Target, a glutathione S-transferase from Betaproteobacteria: MIKLHGIPLSPYYNKVKIALLEKGVNFQEVVATPSQEEALLEKSPMGKIPFVEINGHPLAESTVILEWLEDAYPTASLLPPTPNGRALARELTAMLELYVMLPASPLIRHMLKGTKPEPEKCEEIRQALARGIGAVAKLAQYRPWLAGEDFSFADLSAAGILPVVARLSQAFLGEDMTLRLEGCADYLRRLGERPSVARVWSERDASLAALMARRD

Starting design, a 66-residue minibinder: EDNPLSKEELIRLLIDLISVFTNFSDEELEKMKEKLKGSSVKTLLKRFRMFFGNGDGDDDDDFFFF

The site spans an oily patch around target Leu9, Pro11, Ile108, Met111, Leu112 and Val164, nearby Arg167, and the target's last helix and tail, from Arg204 to Asp216. The binder meets it with three helices, their connecting loops and a tail of aspartates and phenylalanines.

All structures and outcomes here come from computation, and none has been measured. Each variant mutates the binder and is compared with the reference, the best design so far.

Is Arg47→Glu bad news for binding?

Result: No, predicted binding is about the same. In the binder's third helix, Arg47 rests against target Met212 and hydrogen-bonds to the backbone of Arg214. Glutamate instead packs against target Leu211 and forms a salt bridge with Arg215, plausibly an even trade. The starting design remains the reference.

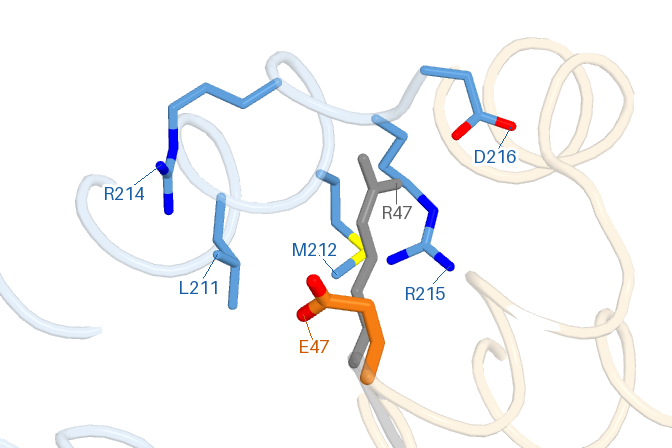
Arg47→Glu near target Met212, Arg214 and Arg215, with the old side chain gray, the new one orange and target residues blue. Throughout, dashed lines are the polar contacts of just the one model drawn; the description keeps to bonds found in a majority of the models.

Does Phe21→Leu raise, lower or preserve binding?

Result: It lowers predicted binding sharply and is dropped. Phe21, in the first helix, nestles among target Pro11, Ile108 and Val164, while its backbone hydrogen-bonds to Arg204. With leucine, the binder cannot be placed reliably. Leucine is oily too, so the pocket probably needs the ring's size or flat shape.

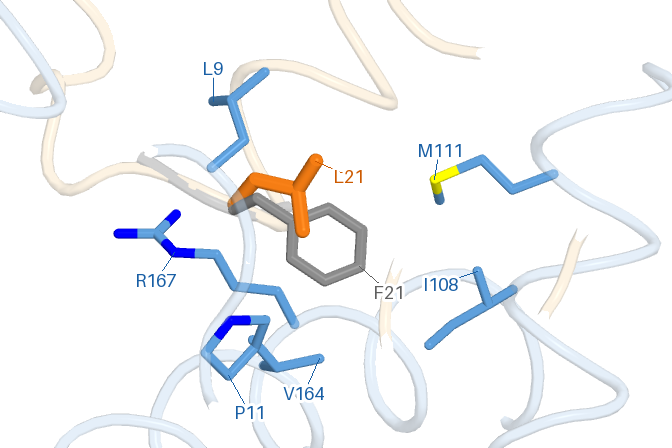
Phe21→Leu among target Pro11, Ile108 and Val164.

Does Ile18→Glu hurt or help?

Result: It hurts predicted binding badly, so Ile18 stays. This first-helix residue lies against target Leu208 and Met212, and the variant has no dependable binding mode. Burying a charge against those greasy side chains is likely costly.

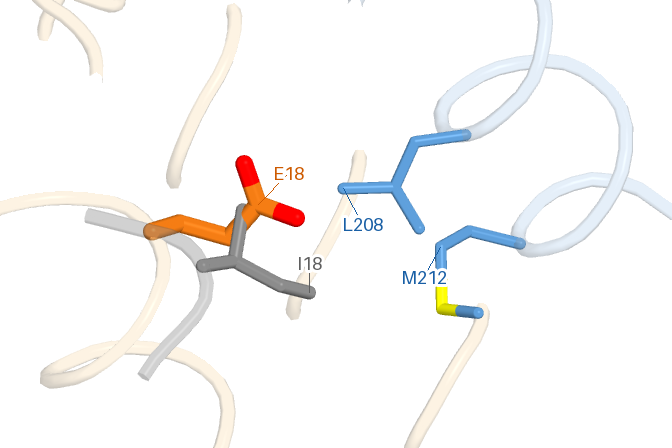
Ile18→Glu beside target Leu208 and Met212, with the variant laid onto the earlier pose.

Should Phe24→Arg with Phe48→Leu count as a gain-of-binding variant?

Result: No, it is predicted to lose binding and is set aside. Phe24, in the loop after the first helix, covers target Asp205, Leu208 and Ala209. Arginine keeps only Asp205, adding a hydrogen bond to its backbone. In the third helix, leucine loses Phe48's contact with target Leu112. Both mutations give up nonpolar packing, and either could be responsible.

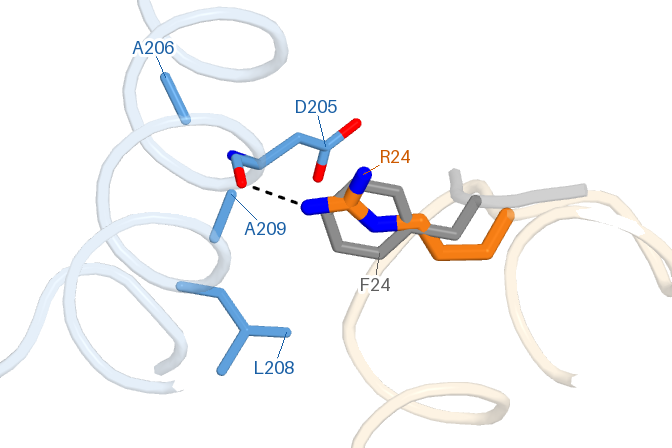
Phe24→Arg beside target Asp205, Leu208 and Ala209.

Does Asp56→Thr lose or gain affinity?

Result: Neither, according to the prediction. Position 56 sits in the binder's tail, and neither side chain makes lasting contact with the target, which may explain the indifference. The reference is unchanged.

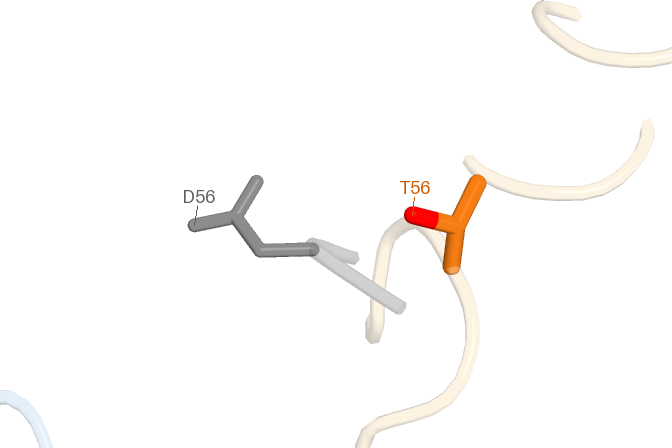
Asp56→Thr, with the old binder laid onto the new pose and no target residue close enough to draw.

Does Ile18→Asn spell trouble for binding?

Result: Yes, predicted binding falls steeply, and the mutation is discarded. Isoleucine's packing against target Leu208 and Met212 again gives way to an uncertain placement. Asparagine is uncharged, so polarity itself seems unwelcome here, though its poor fit to helices may contribute.

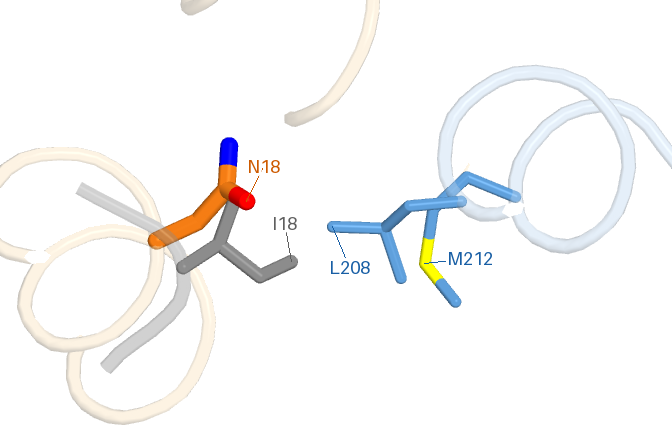
Ile18→Asn beside target Leu208 and Met212, with the variant laid onto the earlier pose.

Do Ser39→Gln and Phe66→His together raise, lower or preserve binding?

Result: They raise predicted binding, and this variant becomes the reference. In the loop before the third helix, Ser39 only grazes target Asp216, whereas the longer glutamine hydrogen-bonds to the backbone of Met212. At the binder's tip, residue 66 leaves target Tyr12 and Met101 for Glu61, a reasonable neighbor for polar histidine. The whole pose also shifts, bringing binder Lys35 against target Ala213, so neither mutation can claim the gain alone.

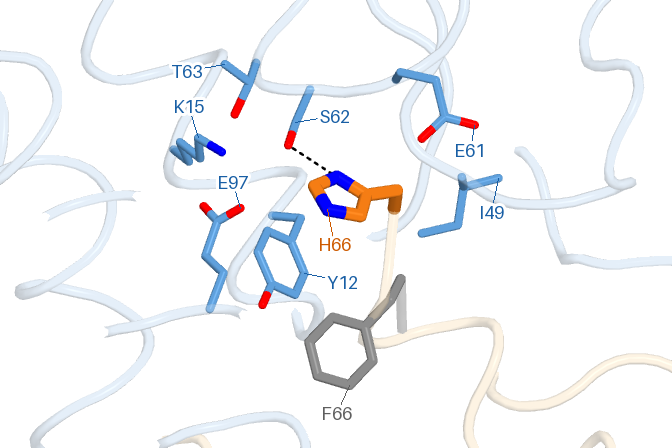
Phe66→His near target Tyr12, Glu61 and Ser62.

Is Asp16→Lys a help or a hindrance?

Result: Neither, as predicted binding holds steady. Asp16, in the first helix, just brushes target Met111. Lysine lays its longer chain against Met111 and Phe172, while the binder's tail reshuffles. Tolerance of either charge suggests an exposed edge position. The reference keeps aspartate.

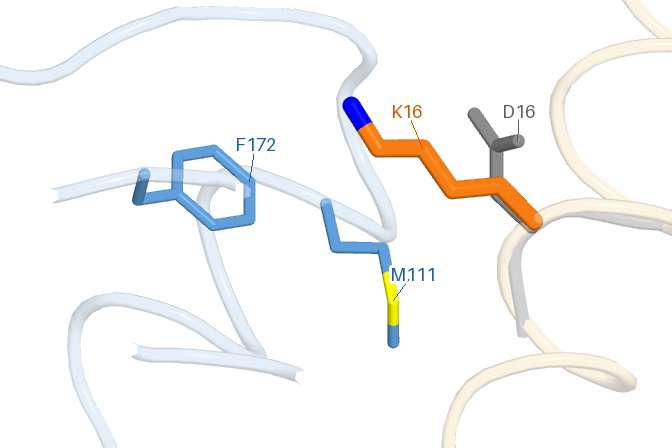
Asp16→Lys beside target Met111 and Phe172.

Is Arg47→Lys a gain-of-binding variant?

Result: Yes, it gains predicted binding and joins Gln39 and His66 in the new reference. In the shifted pose, Arg47 hydrogen-bonds to the backbone of target Leu211 and Arg214, but sits close to Arg214's positive charge. Lysine keeps those bonds, adds one to the Met212 backbone and avoids that close approach. Its compact tip may suit the carbonyls at the helix end while easing repulsion. Glutamate's earlier tie suggests that charge alone does not decide this position.

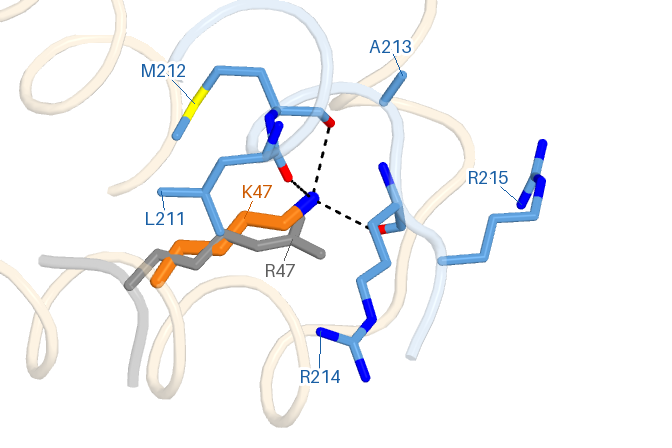
Arg47→Lys beside target Leu211, Met212 and Arg214.

Does affinity go up or down with Leu13→Val and Gln39→Met?

Result: Predicted affinity stays about level, and neither is adopted. Valine preserves the first helix's contact with target Leu112. Methionine trades Gln39's contact with target Arg215 and its bond to the Met212 backbone for packing on Ala213. Binder Lys47 also loses its bond to Met212, so neither bond looks essential.

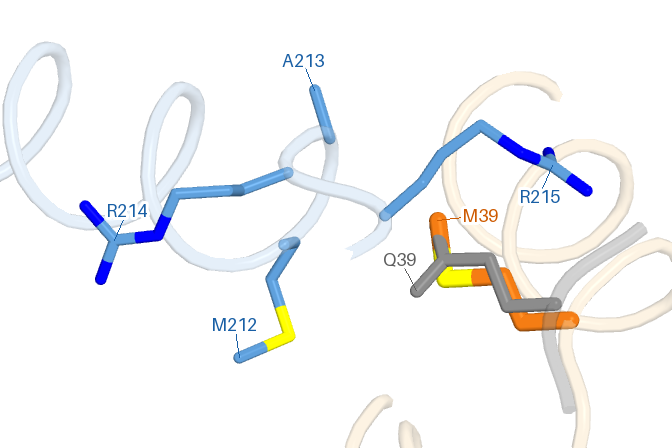
Gln39→Met near target Met212, Ala213 and Arg215.

Are Phe21→Ser and Leu36→Tyr bad news for binding?

Result: Yes, predicted binding suffers severely, and both are dropped. Phe21 fills its pocket, by now touching target Leu9 too, while Leu36 in the second helix leans on target Met212. The variant yields no trustworthy pose. Tiny, polar serine is the likelier cause, given how leucine fared at 21, but tyrosine's effect is not isolated.

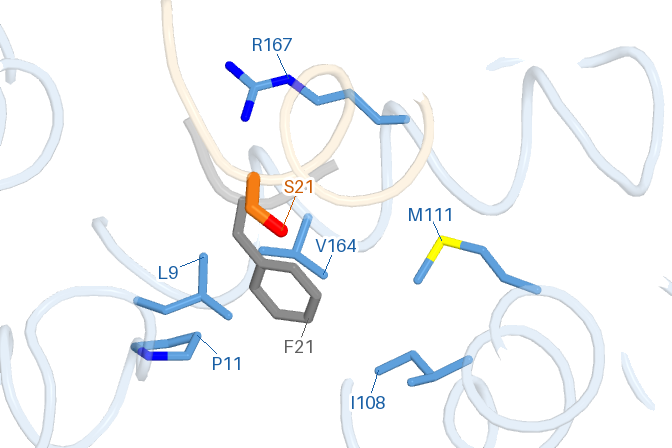
Phe21→Ser among target Leu9, Pro11, Ile108 and Val164, with the variant laid onto the earlier pose.

Is binding raised, lowered or preserved by Ile18→Val with His66→Phe?

Result: It is preserved in the prediction, and the reference stands. Valine loses target Leu208 but keeps Met212, suggesting that a smaller side chain serves at 18 if it stays nonpolar. His66 hydrogen-bonds to target Glu61 and Ser62 and packs on Lys48, whereas phenylalanine only skims the area. Unless valine compensates, histidine is not essential to the earlier gain.

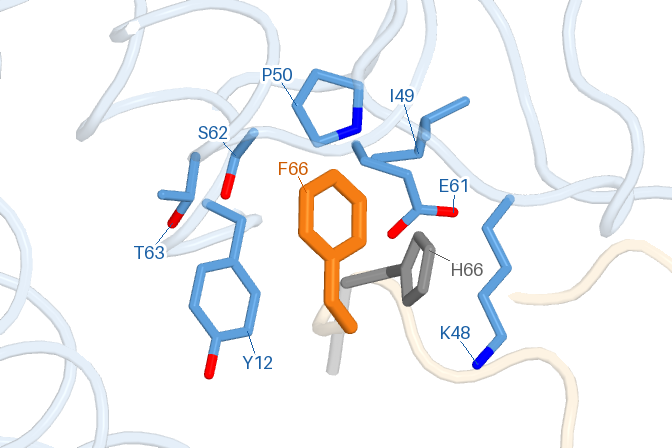
His66→Phe near target Lys48, Glu61 and Ser62.

Does Met50→Tyr hurt or help?

Result: Neither, by the prediction, so Met50 stays. This third-helix residue touches target Leu211 and hydrogen-bonds through its backbone to Thr33. Tyrosine keeps both contacts and reaches target Ile7 and Val31. There seems to be room for a ring, but the extra packing brings no clear reward.

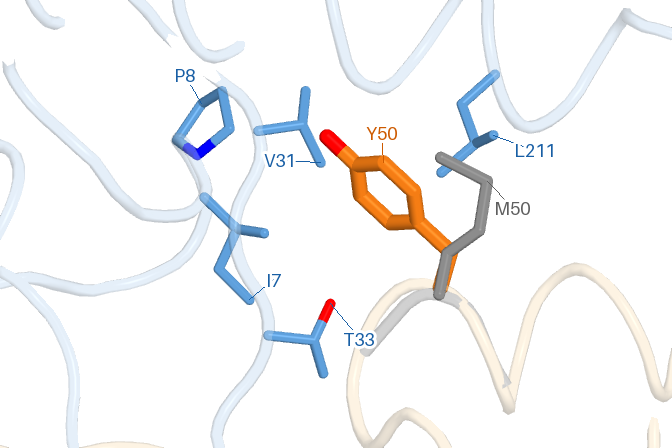
Met50→Tyr near target Ile7, Val31, Thr33 and Leu211.

Does Val20→Leu qualify as a gain in binding?

Result: No, it is predicted to be neutral and is not kept. Both first-helix side chains nestle against target Met111, Val164 and Leu168, with the same backbone hydrogen bond to Arg167. Neighboring binder Phe21 loses touch with target Ile108, but the patch appears to accept either size.

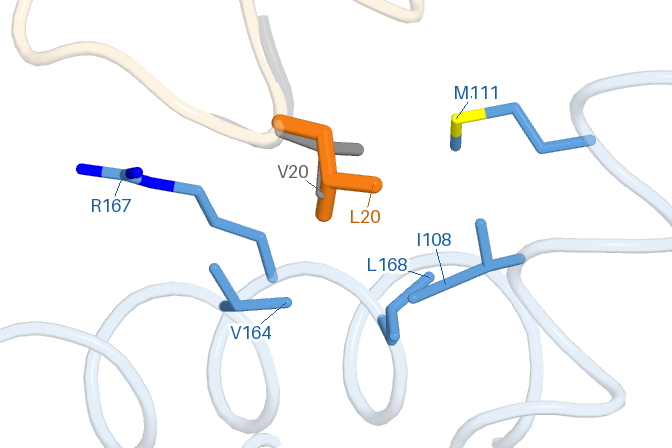
Val20→Leu among target Met111, Val164, Arg167 and Leu168.

Does the variant with Leu14→Ile and Lys35→Asn lose or gain affinity?

Result: Predicted affinity hardly moves, and the reference carries on. In the first helix, Leu14 has no stable target contact, and isoleucine only grazes Met212. In the second, Lys35's packing on target Ala213 becomes a glancing touch with asparagine. Both positions look peripheral.

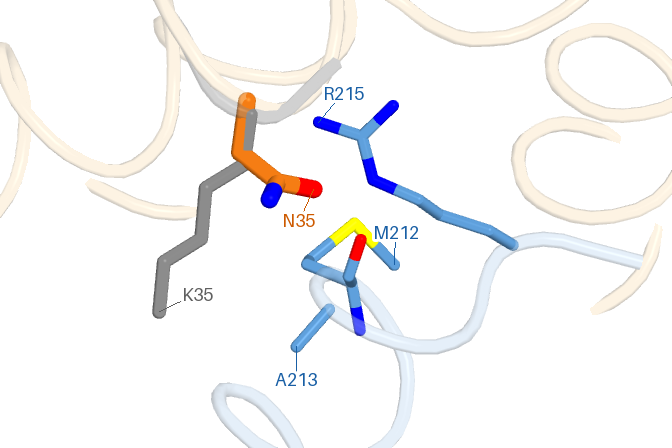
Lys35→Asn near target Met212, Ala213 and Arg215.

Do Ile18→Lys and Phe63→Met spell trouble?

Result: Yes, predicted binding drops drastically, and neither is retained. Ile18 packs against target Leu208 and Met212, and Phe63 in the tail against target Pro34, but the variant has no reliable placement. Lysine fits the pattern of polar residues faring poorly at 18, although methionine may share the blame.

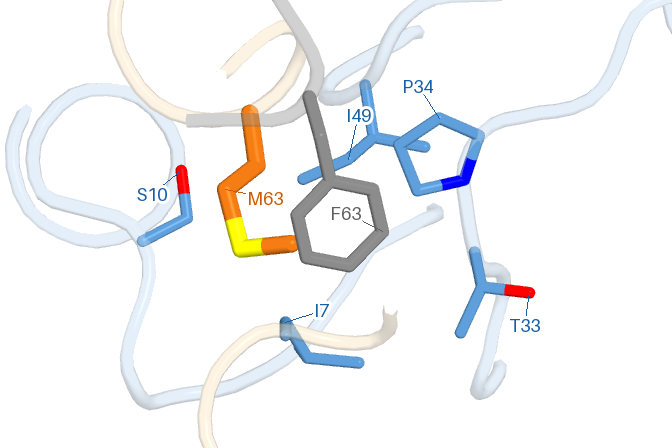
Phe63→Met near target Thr33, Pro34 and Ile49.

Will His66→Gln raise, lower or preserve binding?

Result: It preserves predicted binding, and histidine stays. Glutamine gives up the hydrogen bond to target Glu61, holds on to Ser62, and adds bonds to Ser44 and the backbone of Lys48 and Pro50. These may merely replace bonds to water, which would explain why they bring no clear gain.

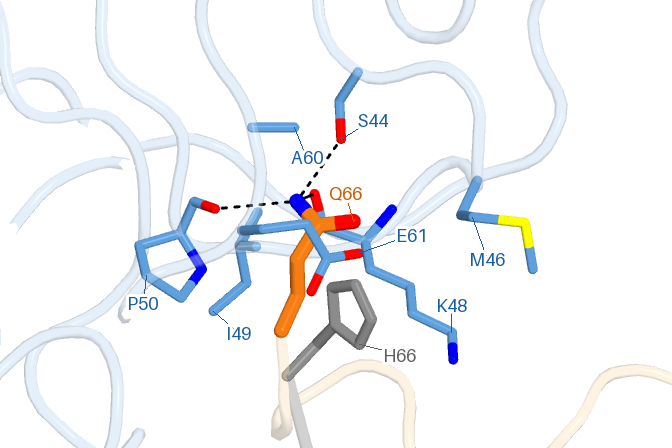
His66→Gln near target Ser44, Lys48, Pro50 and Glu61.

Do Phe21→Glu and Phe65→His hurt or help?

Result: They hurt predicted binding greatly and are dropped. The binder adopts a different pose, with Glu21 out of the oily pocket and hydrogen-bonded to target Tyr12. In the tail, histidine loses Phe65's packing on target Tyr12, Met101 and Ile108. A charge probably cannot settle where Phe21 sat, though the two effects cannot be separated.

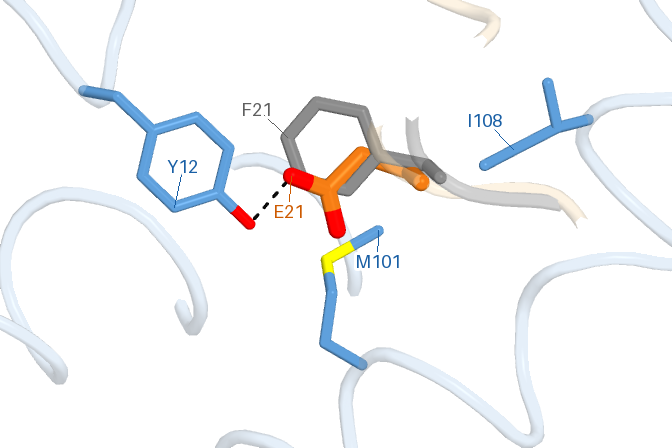
Phe21→Glu with target Tyr12, Met101 and Ile108, the old binder laid onto the new pose.

The best design carries Ser39→Gln, Arg47→Lys and Phe66→His. It is predicted to bind far better than the start, with a confidently modelled interface.

Final design: EDNPLSKEELIRLLIDLISVFTNFSDEELEKMKEKLKGQSVKTLLKKFRMFFGNGDGDDDDDFFFH

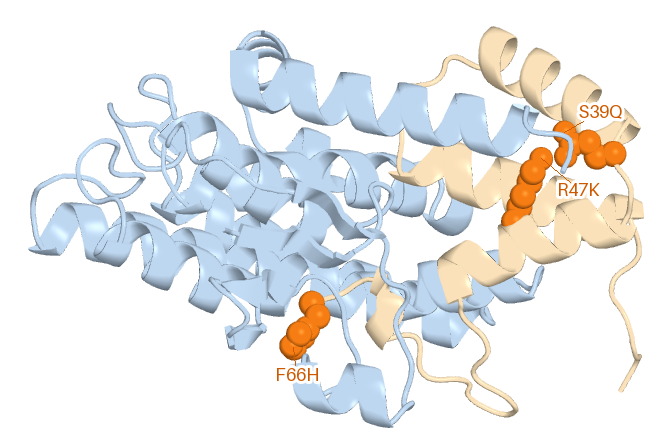
The final complex, with the target pale blue, the binder pale orange and side chains that differ from the start as orange spheres.

So what does this target want? The predictions favor nonpolar anchors on the binder's first helix: phenylalanine at 21 for the pocket of target Leu9, Pro11, Ile108 and Val164, and isoleucine or valine at 18 against target Met212. Every variant with a polar or charged residue at either position fares much worse, and even leucine falls well short at 21. Binder position 20 takes valine or leucine. Phe24 and Phe48 are worth keeping, though they were only tested together.

At the end of the target's last helix, the predictions favor lysine over arginine at binder position 47, where it meets backbone carbonyls. Gln39 and His66 help as a pair, yet each appears replaceable. Binder positions 16, 50 and 56 accept the substitutions tried, and extra contacts at the edges do not by themselves improve predicted binding.